The target is the DUF4174 domain-containing protein from Phaeodactylibacter, and the binder is a minibinder of 64 residues.

Target sequence: MKKFVWFVGSLLFAHLGSAQPLQEHLWQHRVVLLLAPDAEEAALKQQLNLWTATPEEVTDRDLVLYQLFQHSGTGPGGTPLQPEVLRLLTNRYGPVPEQGLKFVLIGKDGTVKTEQEAVVPMQELFGRIDRMPMRRSEMRRSKN

Starting binder, the first parent sequence: PMTDEERIRKPSDDPKIMVEAYLRLIARAKAAGDPELAAEYERRFAEYQRELQRKYARGGEADA

In silico complex, binder last:
Amino acid sequence: MKKFVWFVGSLLFAHLGSAQPLQEHLWQHRVVLLLAPDAEEAALKQQLNLWTATPEEVTDRDLVLYQLFQHSGTGPGGTPLQPEVLRLLTNRYGPVPEQGLKFVLIGKDGTVKTEQEAVVPMQELFGRIDRMPMRRSEMRRSKN
Amino acid sequence: PMTDEERIRKPSDDPKIMVEAYLRLIARAKAAGDPELAAEYERRFAEYQRELQRKYARGGEADA
Repeated sequence: MKKFVWFVGSLLFAHLGSAQPLQEHLWQHRVVLLLAPDAEEAALKQQLNLWTATPEEVTDRDLVLYQLFQHSGTGPGGTPLQPEVLRLLTNRYGPVPEQGLKFVLIGKDGTVKTEQEAVVPMQELFGRIDRMPMRRSEMRRSKN
Repeated sequence: PMTDEERIRKPSDDPKIMVEAYLRLIARAKAAGDPELAAEYERRFAEYQRELQRKYARGGEADA
């Protein structure tokens, strides 16, 4: 098989392709990336407090969270990122800011929907997602 | 419960269900040593993903 087919549909035993670091989330999850210099950044802590206060709303929208720092990062559930994955993510969605917070929302289609250098109120995030056509379809399916 | 093969024949409106079904079918075909079947499922999965992209990218403003 040609490598084009490998990129499009293959789920290998190894890590999801190094050129496609969030491929496992395509059509499964919406991804929020929080980029900050380190875990002590005040804006990051503020965003995390907001995030953890709304667990049902986060789960209902299939949201998962990544934290990306200069030399480390975590994925969903706080799982440490391998260094190669961190480099790919920061190369694609970075750079990691020298101060403050960069907030990135990636839709289920794998494209960036929002990119802001500020803390994002969760109701603003949820409202934006709820206006997306795919989210409206999801809400119709879950009417009971 | 509906099998993955049945799911492909009677598609769900939920992309999450369909993507999971395709991935499991591909993995099982590879595990069974049937690369021609795996390749067929990979091709159909790619086509499905393109259809999803057209459907939801058409609303550009909503995805922007």

Every structure and every outcome below is computed, coming from a model's own judgment of the interface and not from a laboratory measurement.

The first variant carries Lys16Gly. Lys16 sits in the binder's second helix, where its backbone hydrogen-bonds to target Gln28 and its positively charged side chain forms a salt bridge with target Asp62. It seems that Lys16Gly, when placed in the parent sequence, is unfavorable to predicted binding. The model no longer settles on a trustworthy placement for the complex, so no new contacts can be read with confidence. A likely reason is that glycine has no side chain, and so nothing with which to answer the charge of Asp62. The parent sequence stays unchanged.

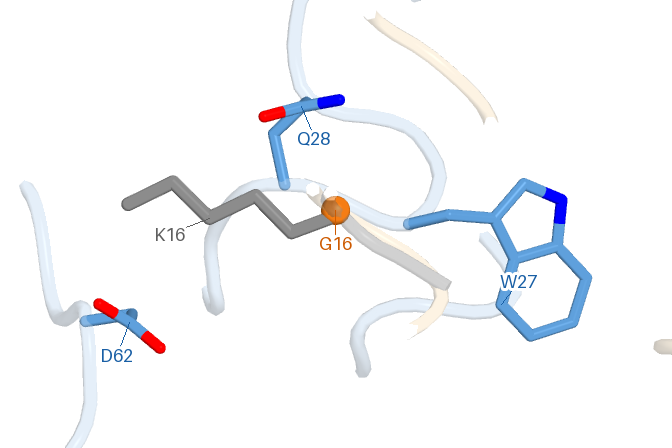
Lys16Gly laid onto the earlier design's pose, with the old side chain in gray, the new residue in orange, and target residues Trp27, Gln28 and Asp62 in blue. Here and below, any dashes link polar atoms that lie close in one sampled model; some don't hold up in repeat predictions, and the text doesn't count them.

The next variant is Ala39Ile, in the binder's third helix. Ala39 makes no steady contact with the target, so this replacement puts a larger, greasier side chain at a place that is not part of the modelled interface. Scored the Ala39Ile variant; the predicted verdict is inconsequential. Ile39 finds no steady target contact either, and although the modelled pose shifts somewhat, the prediction barely responds. The simplest inference is that a residue which does not meet the target has little direct say in binding. Ala39 is kept.

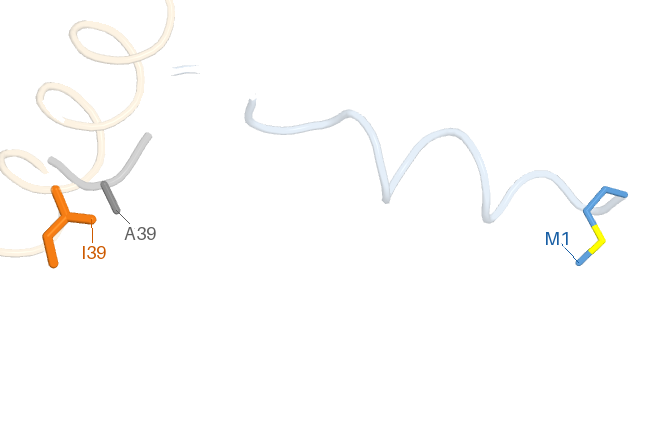
Ala39Ile in the binder's third helix, with target residue Met1 shown.

Lys16Glu returns to the second helix, and to the lysine that pairs with target Asp62 and whose backbone hydrogen-bonds to target Gln28. Here the side chain is not removed but reversed in charge, from positive to negative. Once Lys16Glu is made, the binder is predicted to grip the target far more loosely than the parent sequence does. Again the model gives no placement firm enough to show what Glu16 touches. The probable cause is charge: a glutamate facing Asp62 would set negative against negative, where lysine offered attraction. Lys16 therefore remains.

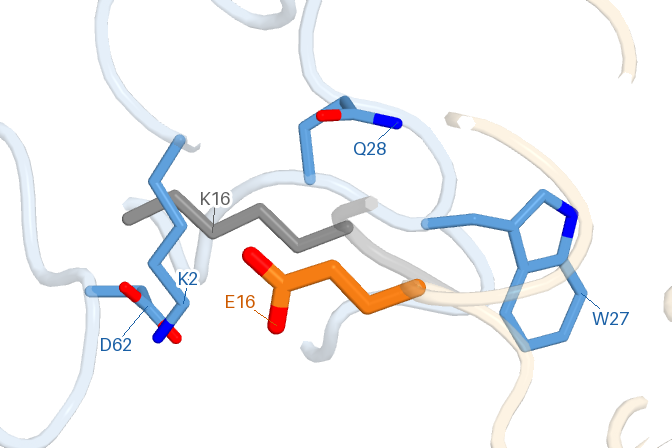
Lys16Glu beside target residues Lys2, Trp27, Gln28 and Asp62.

Ala39Val revisits the third-helix position that has no steady target contact. Valine is bulkier than alanine but smaller than isoleucine, and it is just as nonpolar. Predicted binding of this binder to the target, given Ala39Val, stays level. Val39, like Ala39, has no steady contact with the target. That fits the idea that this position lies outside the working interface, where a modest change in greasy bulk has little to act on. The parent sequence goes forward with Ala39.

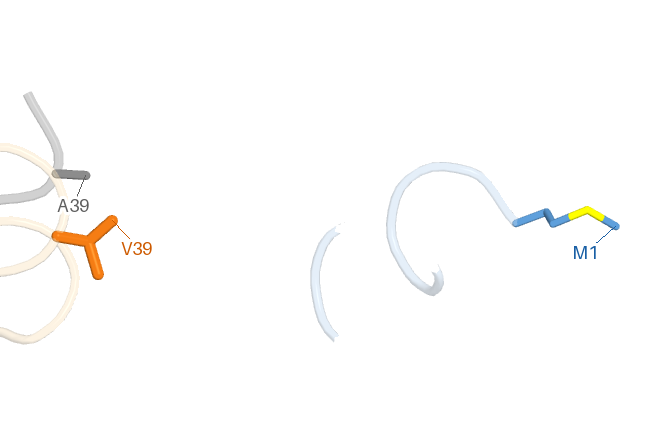
Ala39Val in the binder's third helix, with target residue Met1 shown.

Gln53Met changes a third-helix residue that does meet the target. Gln53 packs against target Trp27, a large aromatic residue, and the replacement exchanges a polar side chain for a flexible, nonpolar one of similar length. The Gln53Met variant's grip on the target is predicted to be tighter than before. Met53 still packs against Trp27, and the pose shifts. Elsewhere, the backbone of binder Ala62 gains a hydrogen bond to target Lys113, while binder Asp63 gains a salt bridge with target Arg128 and packing on target Met132. A nonpolar side chain probably suits the face of Trp27 better than an amide does, though the new contacts near the binder's tail may also contribute. Met53 joins the parent sequence.

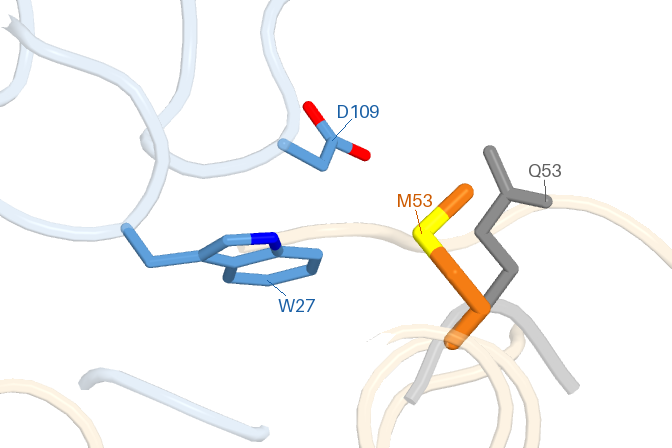
Gln53Met in the binder's third helix, with target residues Trp27 and Asp109.

Asp14Glu keeps the negative charge but lengthens the side chain that carries it. Asp14 lies in the loop before the second helix, where it packs against target Arg141 and forms a salt bridge with it. Evaluated Asp14Glu. This binder is predicted to bind far more weakly than the parent sequence. No dependable pose emerges, so the fate of the salt bridge cannot be read. Since both residues are acidic, charge alone does not explain the loss; the extra length of glutamate may be poorly tolerated here. Asp14 stays.

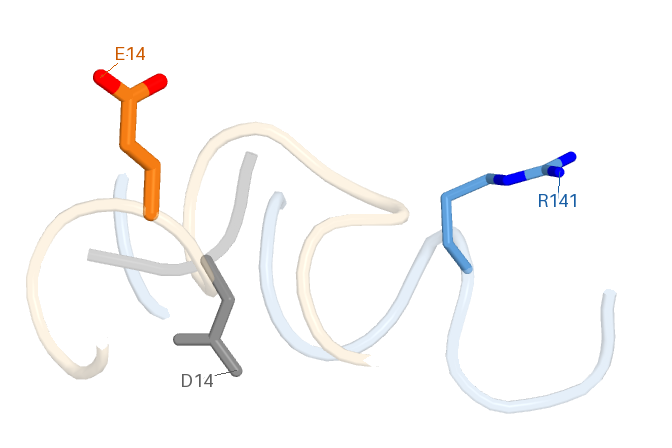
Asp14Glu in the loop before the second helix, with target residue Arg141.

Ala64Asp alters the binder's last residue, which sits in a loop. The backbone of Ala64 hydrogen-bonds to target Arg30, and its small side chain packs on target Asp109 and Met134. The replacement brings in a negative charge. It seems that Ala64Asp, when placed in the parent sequence, is unfavorable to predicted binding. The pose shifts, and Asp64 keeps only a faint contact with target Arg131. Nearby, the backbone hydrogen bond from binder Ala62 to target Lys113 disappears, as do binder Asp63's salt bridge with Lys113 and its packing on target Met132. An acidic side chain is a doubtful partner for a spot lined by Asp109 and the nonpolar Met134, which may be why the tail moves away. Ala64 is retained.

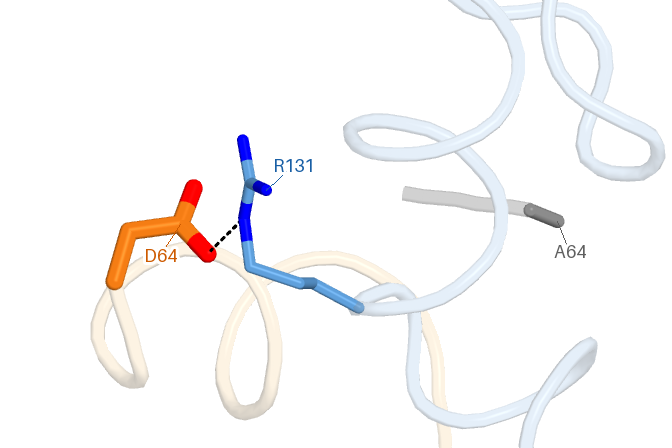
Ala64Asp with the old binder laid onto the new pose, showing target residue Arg131.

Ala64Val tries a different side chain at the same last position, starting from the same contacts with target Arg30, Asp109 and Met134. This one is nonpolar and slightly larger than alanine. Scored the Ala64Val variant; the predicted verdict is beneficial. Val64 packs on target Trp27, Lys108, Asp109 and Met134, and a backbone-to-backbone hydrogen bond with Lys108 takes the place of the one to Arg30. Binder Lys16 also comes to pack on target Gln28. There is a price: the salt bridges from binder Asp14 to target Arg141 and from binder Asp63 to target Lys113 are no longer seen. The added nonpolar surface, set against Trp27 and Met134, plausibly outweighs them. Val64 enters the parent sequence alongside Met53.

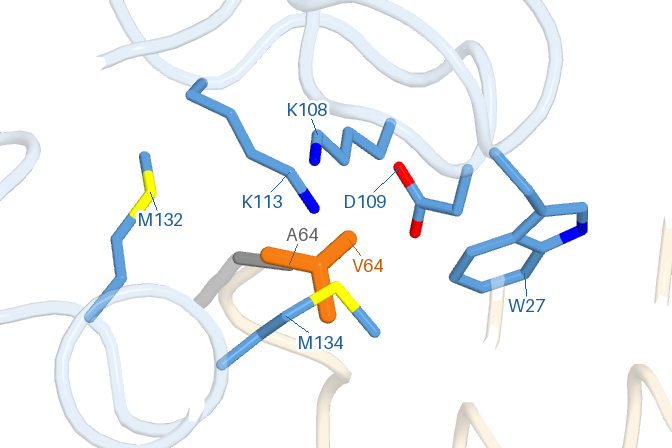
Ala64Val at the end of the binder, with target residues Trp27, Lys108, Asp109, Lys113, Met132 and Met134.

Ala39Ile appears again, now in a parent sequence that contains Met53 and Val64. Ala39 still has no steady contact with the target in this setting. Once Ala39Ile is made, the binder is predicted to grip the target about as tightly as the parent sequence does. Ile39 gains no steady contact. The likely reason is the same as in the earlier background: extra nonpolar bulk has no target surface to cover here. Ala39 remains in place.

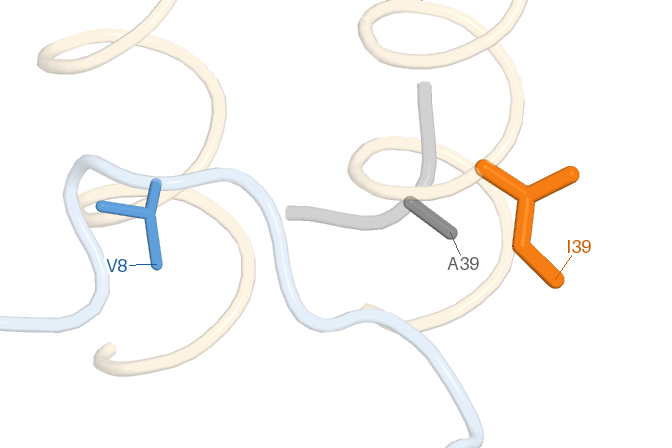
Ala39Ile in the later parent sequence, with target residue Val8 shown.

Val19Tyr enlarges a second-helix residue that packs directly on target Trp27. Valine is compact and wholly nonpolar, whereas tyrosine brings an aromatic ring and a polar hydroxyl group. Predicted binding of this binder to the target, given Val19Tyr, drops sharply. The model offers no reliable placement, so Tyr19's contacts are unknown. Size is the most natural suspect, because a much larger side chain has to fit where a small one already rests against Trp27. Val19 is kept.

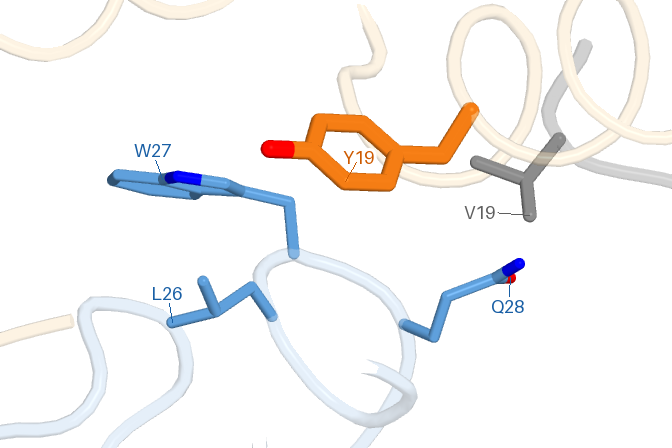
Val19Tyr in the binder's second helix, with target residues Leu26, Trp27 and Gln28.

Arg58Glu reverses a charge in the loop after the third helix. The side chain of Arg58 hydrogen-bonds to the backbone of target Arg131. The Arg58Glu variant's grip on the target is predicted to be much looser than before. The pose shifts, Glu58 has no steady target contact, and binder Pro15 loses its packing on target Met134. An acid might be expected to welcome the arginines in this part of the target, so simple charge attraction does not predict the result. The loss of arginine's hydrogen bond is the more probable explanation. Arg58 stays.

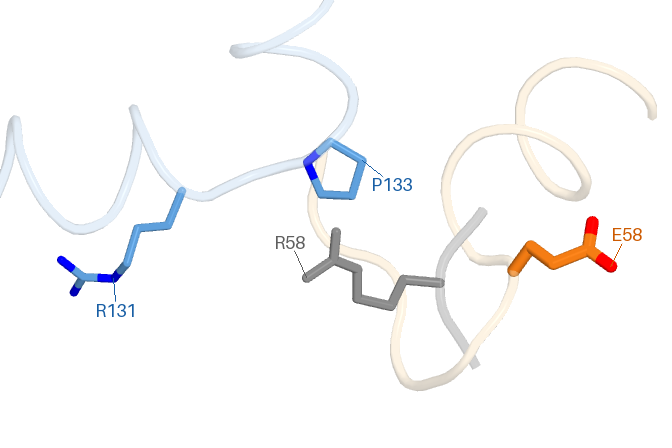
Arg58Glu in the loop after the third helix, with target residues Arg131 and Pro133.

Gln49Phe replaces a polar third-helix residue with an aromatic one. Gln49 both packs on target Trp27 and hydrogen-bonds to it. Evaluated Gln49Phe. This binder is predicted to bind far more weakly than the parent sequence. The complex has no confidently modelled arrangement, leaving Phe49's contacts unresolved. Phenylalanine could in principle stack against an aromatic neighbor, but its side chain cannot form the ordinary hydrogen bond that glutamine can, and this may be what is missed. Gln49 is carried on.

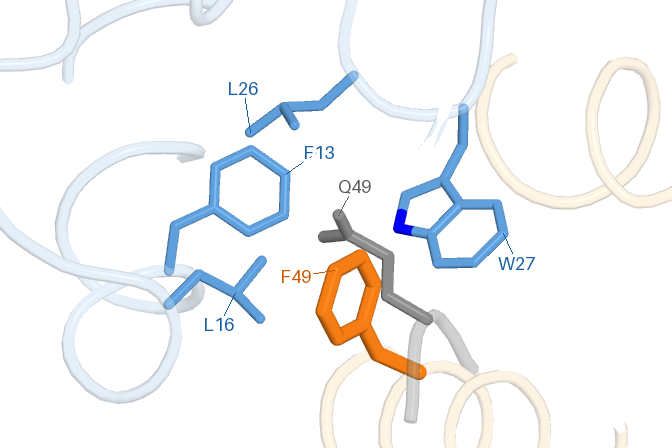
Gln49Phe in the binder's third helix, with target residues Phe13, Leu16, Leu26 and Trp27.

Leu52Tyr addresses another third-helix residue that packs on target Trp27. Leucine is nonpolar and of moderate size; tyrosine is larger, aromatic and partly polar. It seems that Leu52Tyr, when placed in the parent sequence, is strongly unfavorable to predicted binding. Once more the pose is too uncertain to say where the new side chain goes. The extra bulk, the hydroxyl group, or both may sit badly in a place that leucine fills with purely nonpolar surface. Leu52 remains.

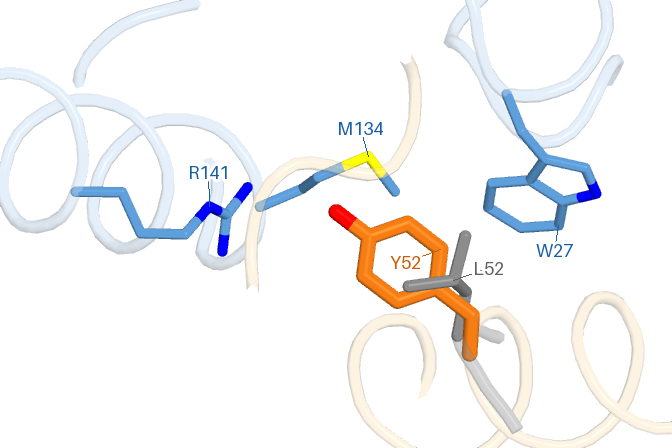
Leu52Tyr in the binder's third helix, with target residues Trp27, Met134 and Arg141.

Glu20Lys reverses a charge in the second helix. Glu20 makes only a marginal contact with target Gln28, so there is little established interaction to lose. Scored the Glu20Lys variant; the predicted verdict is beneficial. Lys20 packs on Gln28, turning a glancing contact into a real one. Gln28 is uncharged, so this is not a new salt bridge; lysine's longer side chain probably just covers more of it. Lys20 joins Met53 and Val64 in the parent sequence.

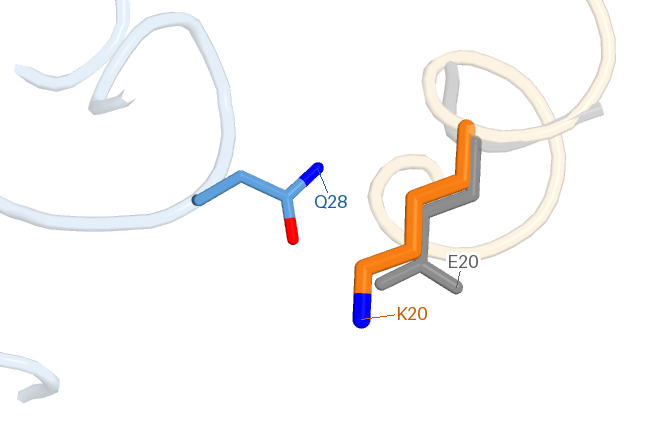
Glu20Lys in the binder's second helix, with target residue Gln28.

Val19Tyr is repeated in the parent sequence that now has Lys20 next door. Val19 still packs on target Trp27. Once Val19Tyr is made, the binder is predicted to grip the target far more loosely than the parent sequence does. Here the contacts can be seen: Tyr19 packs on target Leu26 and Trp27, and its side chain hydrogen-bonds to the backbone of target Gln23. That list is longer than valine's, so the contacts do not explain the loss. Tyrosine's bulk may impose a cost that a contact list does not show. Val19 is retained.

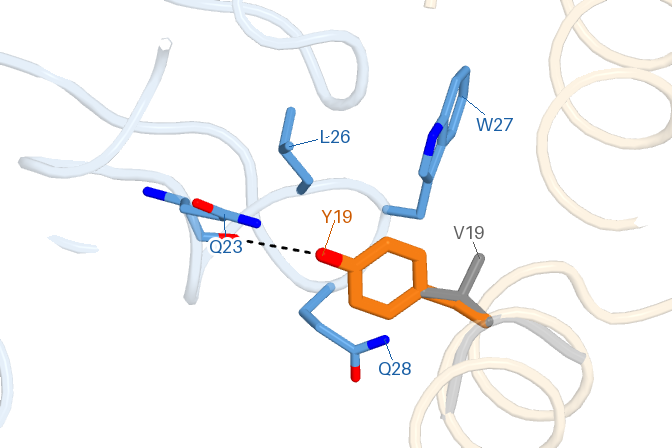
Val19Tyr beside Lys20, with target residues Gln23, Leu26, Trp27 and Gln28.

Ala46Glu puts a longer, negatively charged side chain on the third helix, at a position where alanine has no steady target contact. Predicted binding of this binder to the target, given Ala46Glu, stays level. Glu46 only grazes target Ser10 and Leu12, and binder Arg58 now lies near target Arg128, a pairing of like charges. Contact this faint probably adds little. Ala46 is kept.

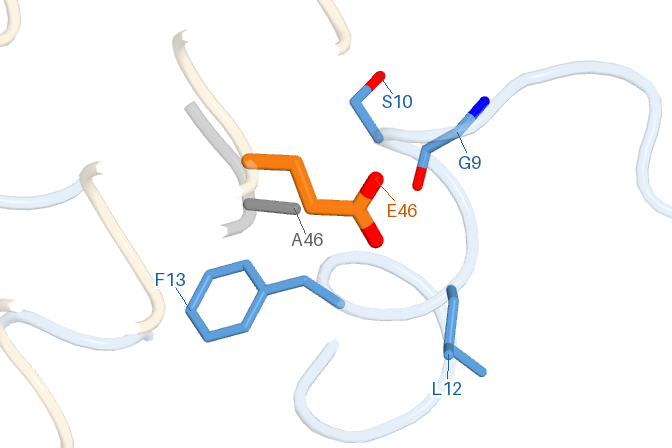
Ala46Glu in the binder's third helix, with target residues Gly9, Ser10, Leu12 and Phe13.

Arg58Glu is tested again, with Lys20 now present. Arg58 hydrogen-bonds through its side chain to the backbone of target Arg131 and packs on target Pro133, despite lying close to the like-charged Arg136. The Arg58Glu variant's grip on the target is predicted to be looser than before. Glu58 retains only slight contact with Arg131 and Pro133. Removing a like charge from the vicinity of Arg136 evidently does not make up for this in the model; the lost hydrogen bond and packing are the likelier cause. Arg58 stays in the parent sequence.

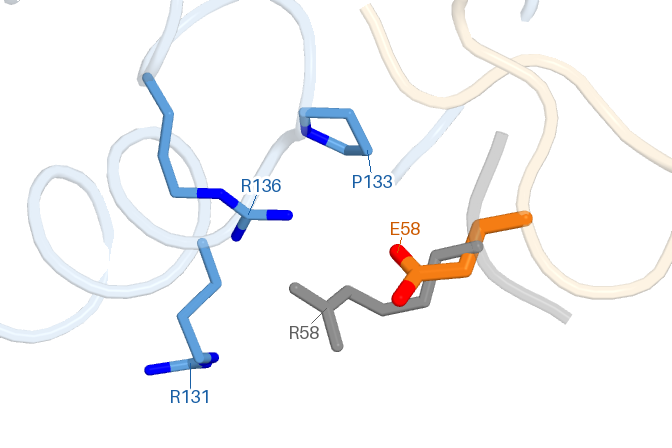
Arg58Glu in the parent sequence containing Lys20, with target residues Arg131, Pro133 and Arg136.

The best design overall is therefore the parent sequence with Gln53Met, Ala64Val and Glu20Lys together, and it is predicted to bind far better than the starting binder.

Final binder: PMTDEERIRKPSDDPKIMVKAYLRLIARAKAAGDPELAAEYERRFAEYQRELMRKYARGGEADV

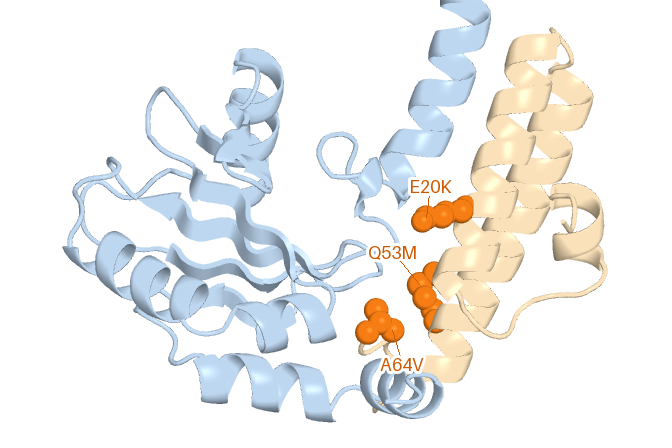
The whole final complex, with the target in pale blue, the binder in pale orange, and the side chains that differ from the start as orange spheres.

What this target wants, as far as the predictions go, is a binder that surrounds Trp27 with well-sized side chains. Positions 19, 52 and 53 favor nonpolar residues: compact valine, leucine and flexible methionine. Position 49 favors glutamine, which packs on Trp27 and also hydrogen-bonds to it. Large aromatic replacements at 19, 49 and 52 are all predicted to be costly, so an aromatic target residue is not by itself an invitation to add another ring.

Around that core, charge and reach matter. Position 16 favors lysine, opposite target Asp62; losing the charge is predicted to hurt, and reversing it to hurt more. Position 20 favors lysine over glutamate, for its packing on Gln28. Position 58 favors arginine, which holds the backbone of Arg131, and glutamate fails to replace it in both backgrounds tried. Position 14 favors aspartate over the longer glutamate, though that was tested only in an earlier parent sequence. At the binder's end, position 64 favors a small nonpolar residue, with valine ahead of alanine and aspartate best avoided near Asp109.

Asp13, Tyr56 and Asp63 also touch the target in the final model, but no replacement tests them, so their importance remains an inference. Positions 39 and 46, which lack steady contact, offer little predicted gain from the changes tried. The predictions favor spending effort where the binder already meets the target, and matching size and polarity there before adding bulk.